Designing a minibinder against fission yeast cofilin

The target is cofilin from Schizosaccharomyces pombe: MSFSGVKVSPECLEAFQELKLGKSLRYVVFKMNDTKTEIVVEKKSTDKDFDTFLGDLPEKDCRYAIYDFEFNLGEGVRNKIIFISWSPDVAPIKSKMVYSSSKDTLRRAFTGIGTDIQATDFSEVAYETVLEKVTRK

The starting design is a 92-residue minibinder: GKRAEYEAQLRQFEAALLADPRNVPQDYKTVMFHLARLLSEEEIRQFQEWMQRKMAAVGDEDEEFIEMFRDAMVAFLRALINGEDLSEFFRQ

In silico complex, binder last:
Amino acid sequence: MSFSGVKVSPECLEAFQELKLGKSLRYVVFKMNDTKTEIVVEKKSTDKDFDTFLGDLPEKDCRYAIYDFEFNLGEGVRNKIIFISWSPDVAPIKSKMVYSSSKDTLRRAFTGIGTDIQATDFSEVAYETVLEKVTRK
Amino acid sequence: GKRAEYEAQLRQFEAALLADPRNVPQDYKTVMFHLARLLSEEEIRQFQEWMQRKMAAVGDEDEEFIEMFRDAMVAFLRALINGEDLSEFFRQ
């Protein structure tokens, strides 16, 4: 149970399982509902363009995301599921507090995550930054 | 002892909120980490419900949220330090 008391909608785990076990989803974006009492699925996407994913992260509010990150270091294509906590500095303080205090409740529901990323600006989720974190030994 | 150590930490957090409530996200995580050791599971649940009601009573404007959060947390921390009945406190 998180200190915020925020609940995780069943659709969040279903979307994670679809991404992890299915063949088509590339990423899922999660947000708080309007009353900030429940984490819900905002968007599920099959789009492989990483810049499309970055465009789904709002400049002025928080989100969570999971991404099936595909990379190749010369030994074939590999995939790792990453979890992203997006919390821009300019987001409302109420939003930043609720997302920060609820992160662990959502994160614990997702088994098999290879890398966790906390980001406050787009440089921290840039493709090369994510690649470096995913490939770190 | 432990009560004196936690009381000092709680008074320091209260002072930080009064001085600059814009530190809310970082100070909140630190306080909640320590409070998990002082409160029962039921008291934590009551705190969560109480804070959700407080947040629901204000909009998303930072100044409105900060004022509510500071006043609510200072009142809660004083109730905790003074050994007040927390179940009764959270019913407000």

The site on cofilin comprises its N-terminal loop (M1 to V6), a largely helical stretch from P92 to S101, and loop residues K36 and T37. At the start, binder M32 and A36 lie against cofilin F3, while binder Q48 and Q52 hydrogen-bond to the nearby target backbone. Binder P25, Y28, M55, D62, F65, I66 and F69 cover the surface around cofilin I93 and M97, and binder D60 forms salt bridges with cofilin K36 and K94.

Every structure and outcome here is a computed view of the interface, not a laboratory measurement. Each trial edits the best binder so far, called the parent, and is compared with it.

Trial 1. A36→F + G59→Y + F69→N ranks far lower. In the parent, A36 meets cofilin F3, G59 grazes cofilin K94, and F69 covers cofilin M97. The edited binder cannot be placed reliably, so its contacts are unknown. Crowding at position 36 or lost hydrophobic packing at 69 could be responsible, but the edits cannot be separated.

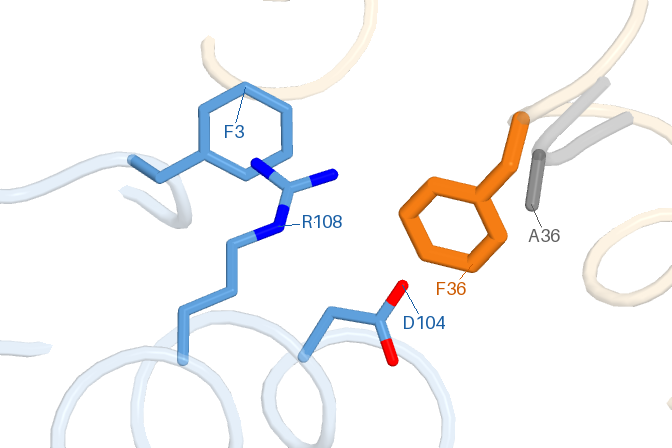
A36→F near cofilin F3, D104 and R108, with the parent overlaid on the new pose, the old side chain gray, the new one orange and target residues blue. Each close-up shows one of several predicted models, with close polar atoms joined by dashes; the description keeps to bonds found in a majority of the models.

Trial 2. M32→V is predicted to be tolerated, with no gain, so the parent stays. The smaller helix 2 side chain still meets cofilin F3 and adds cofilin M1. Binder Y28 gains hydrogen bonds to cofilin S100 but leaves cofilin M97, and binder A36 and Q48 stop packing against cofilin F3. These shifts may cancel.

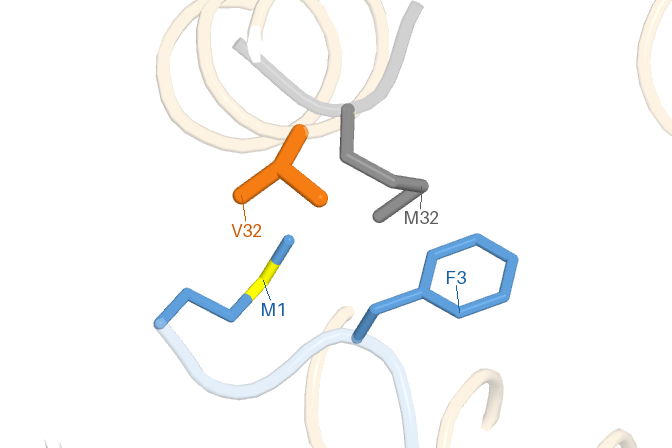
M32→V beside cofilin M1 and F3.

Trial 3. Y28→T + Q48→L + M55→W comes out far behind in the prediction. Position 28 trades cofilin M97 and S101 for F3. Leucine at 48 stays against the target's N-terminal loop but cannot make glutamine's hydrogen bonds, and binder Q52 loses its bond too. Tryptophan keeps the methionine's contacts and adds cofilin F3, which binder M32 and A36 lose. The new packing seems a poor substitute for the old.

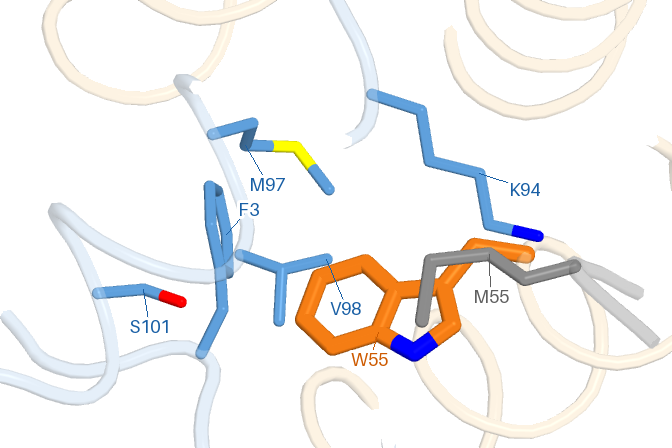
M55→W among cofilin F3, K94, M97, V98 and S101.

Trial 4. M55→F + D60→Y + D62→L is predicted to be severely damaging. No dependable bound arrangement emerges. The edits alter the side chain resting on cofilin K94, M97 and V98, and remove two carboxylates, one paired with the target's lysines and one bonded to its I93 backbone. Losing these polar anchors is a plausible cause.

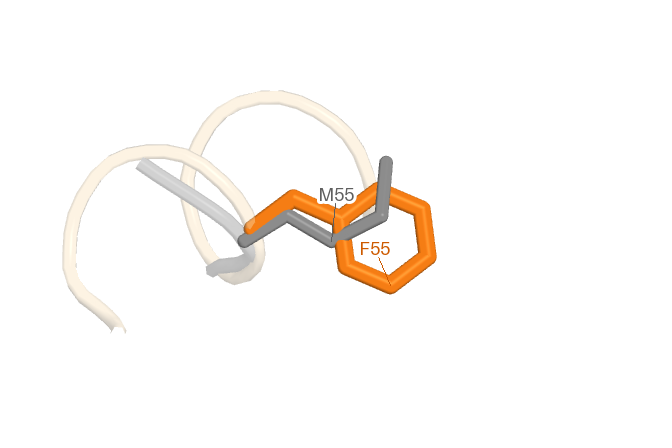
M55→F, with the parent overlaid on the new pose and no cofilin residue near enough to draw.

Trial 5. Q48→E + Q52→F + G59→D ranks lower. Both helix 3 positions lose their hydrogen bonds to the backbone of cofilin S2 to S4. The glutamate only rests against cofilin M1, the phenylalanine meets cofilin F3, G5 and T37, and position 59 remains peripheral. Exposed backbone probably suits the original amides, which can both donate and accept hydrogen bonds.

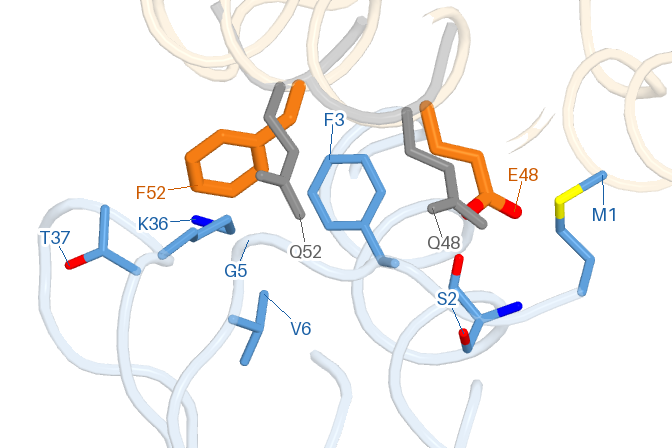
Q48→E + Q52→F near cofilin M1, F3, G5 and T37, with the parent overlaid on the new pose.

Trial 6. With R22→V + Q48→H + G59→Y, the design is expected to be a weaker binder. Histidine preserves the glutamine's contacts, valine gives up a faint touch on cofilin I93, and tyrosine only brushes cofilin K94. Elsewhere, binder Q52 loses its bond to cofilin S4 and binder M55 its packing against cofilin K94, which may outweigh new contacts with cofilin M1.

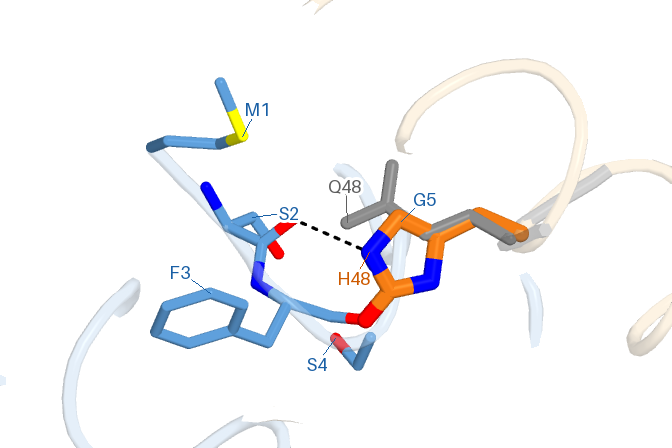
Q48→H alongside cofilin M1 to G5.

Trial 7. Q26→G comes out ahead in the prediction, and this design becomes the parent. Neither residue at this helix 2 position holds a lasting contact with the target, but nearby Y28 gains a hydrogen bond to the backbone of cofilin F3. The benefit therefore looks indirect, perhaps a small adjustment in how the helix sits.

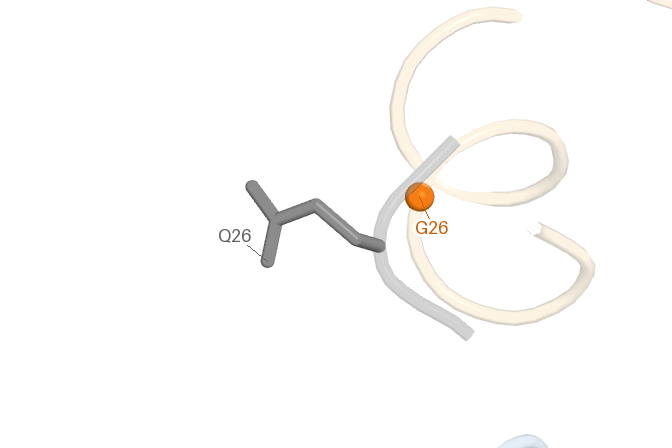
Q26→G, with no cofilin residue near enough to draw.

Trial 8. E41→K leaves the ranking essentially unchanged and is not kept. The helix 3 glutamate has no stable target partner, and the lysine merely skims cofilin M1. Charge appears to matter little at this edge of the interface.

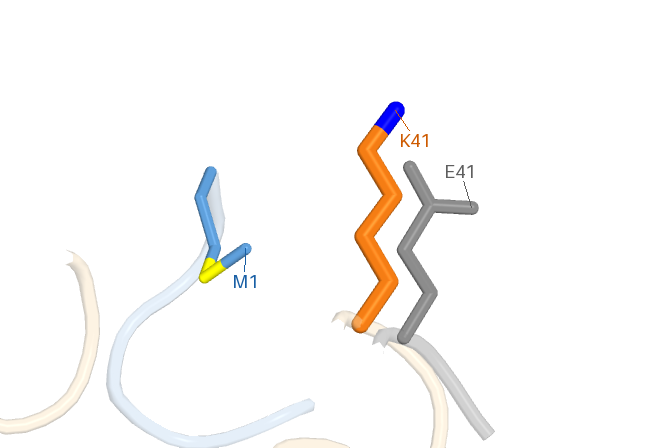
E41→K near cofilin M1.

Trial 9. D60→W ranks far lower. Tryptophan lies against cofilin K36, K94 and S95 but cannot form the aspartate's salt bridges. Some packing shifts elsewhere, and binder R22 approaches the like-charged cofilin K96. As a lone edit, this suggests that the two lysines facing this binder loop need a negative charge more than a large surface.

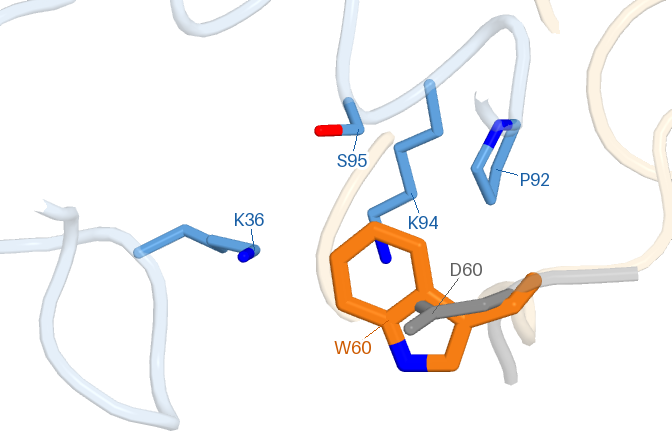
D60→W beside cofilin K36, P92, K94 and S95.

Trial 10. P25→M comes out about level, and the parent is retained. Proline, in this parent, rests on cofilin M97, and methionine does likewise. A new salt bridge from binder K29 to cofilin D104 may be offset by the loss of binder V24's packing and of binder Y28's hydrogen bond.

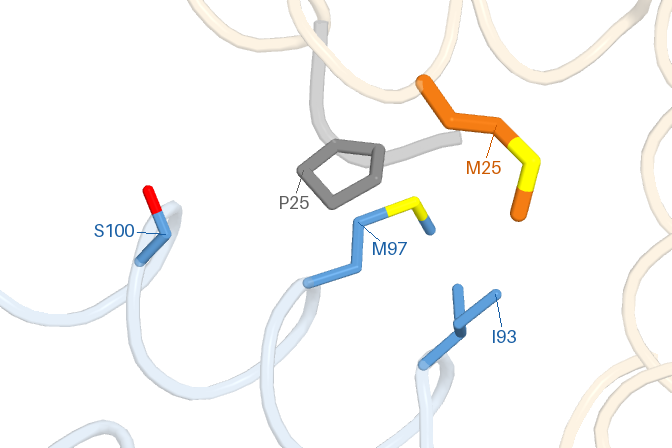
P25→M near cofilin I93, M97 and S100.

Trial 11. P25→A is predicted to be slightly advantageous and is carried forward. Alanine keeps the contact with cofilin M97 and nothing else changes, so the contacts do not explain the gain. Alanine may simply suit helix 2 a little better.

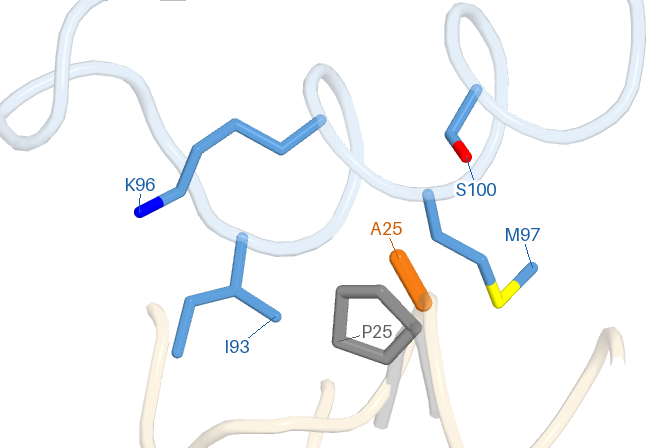
P25→A near cofilin I93, K96, M97 and S100.

Trial 12. L18→R + F33→E + S87→D ranks about the same and is not adopted. Positions 18 and 87 stay clear of the interface. Glutamate at 33 meets cofilin F3 more fully than phenylalanine does, and binder A36 joins it, but binder M55 comes away from cofilin M97, possibly an even trade.

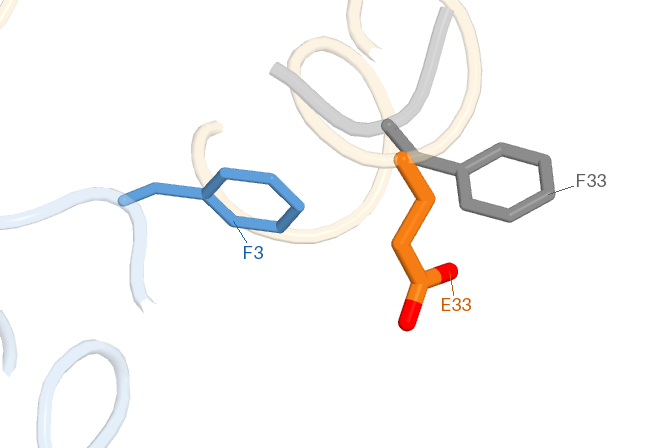
F33→E beside cofilin F3.

Trial 13. L18→R + D27→Q + K29→I is expected to give a stronger binder, and all three edits pass into the parent. Lysine at 29 only grazes cofilin F3, S100 and S101, whereas isoleucine settles against them. A branched hydrophobic side chain suits the target's aromatic ring, and positions 18 and 27 make no sustained contact. This makes I29 the likeliest contributor, though it is not tested alone.

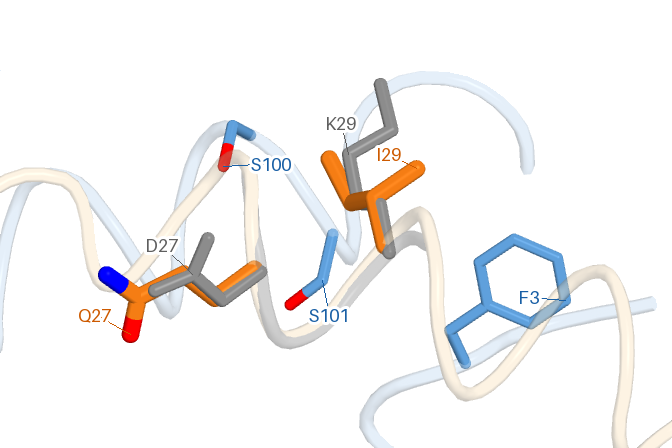
K29→I + D27→Q, shown with cofilin F3, S100 and S101.

Trial 14. A25→D + I29→K + S87→A falls behind in the prediction. Aspartate and lysine both hydrogen-bond to cofilin S100, but position 25 loses cofilin M97 and position 29 loses cofilin F3 and S101. Position 87 remains out of contact. The new polar bonds apparently fail to repay the lost packing along helix 2.

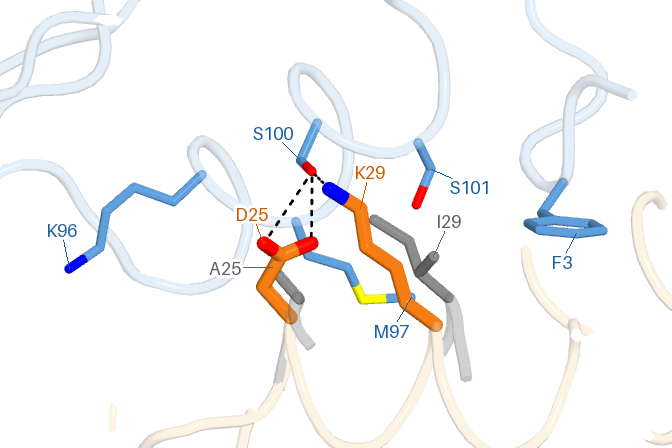
I29→K + A25→D, shown with cofilin F3, K96, M97, S100 and S101.

Trial 15. Q52→H probably ranks lower, so the parent stands. Histidine exchanges the bond to the backbone of cofilin S4 for one to that of cofilin T35, and leans on cofilin T37. Binder I29 and M55 also lose some packing. Holding the target's N-terminal loop may be the better role for this position.

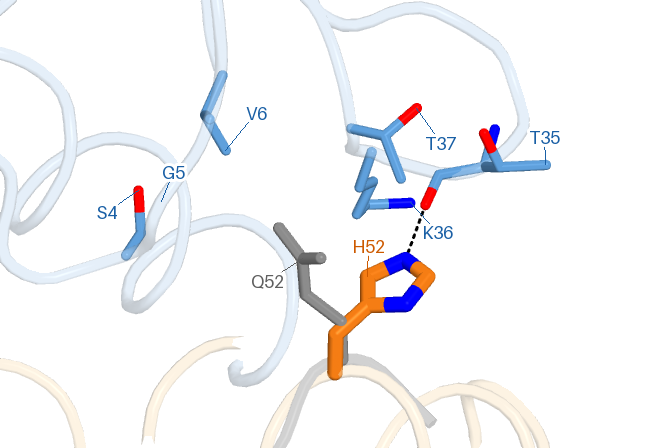
Q52→H with cofilin S4 to V6 and T35 to T37.

The best design overall comes from trial 13 and carries L18→R + P25→A + Q26→G + D27→Q + K29→I. It ranks far higher than the start, and its interface is predicted with confidence.

Its sequence is: GKRAEYEAQLRQFEAALRADPRNVAGQYITVMFHLARLLSEEEIRQFQEWMQRKMAAVGDEDEEFIEMFRDAMVAFLRALINGEDLSEFFRQ

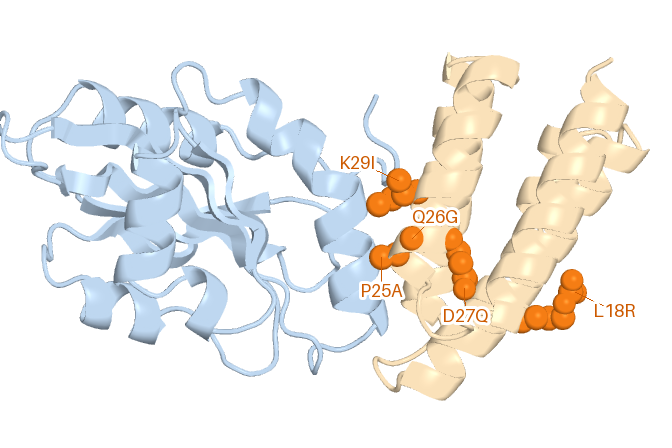
The final complex, with cofilin pale blue, the binder pale orange and side chains that differ from the start as orange spheres.

The predictions favor a binder that covers cofilin F3, I93 and M97 with nonpolar side chains. On binder helix 2, this means V24, a small residue at 25, Y28 with its hydrogen bond, and hydrophobic residues at 29 and 32, where methionine or valine serves. Glycine at 26 seems to help indirectly. Binder M55, F65, I66 and F69 complete the cover on the target helix, although none is tested alone.

Around this core, the predictions favor polar anchors: glutamines at 48 and 52 for the target's N-terminal backbone, D62 for the backbone of cofilin I93 and, most clearly, an aspartate at 60 for cofilin K94. They disfavor designs that replace these anchors with bulky or hydrophobic residues, or that put charges at both 25 and 29, even when new contacts appear.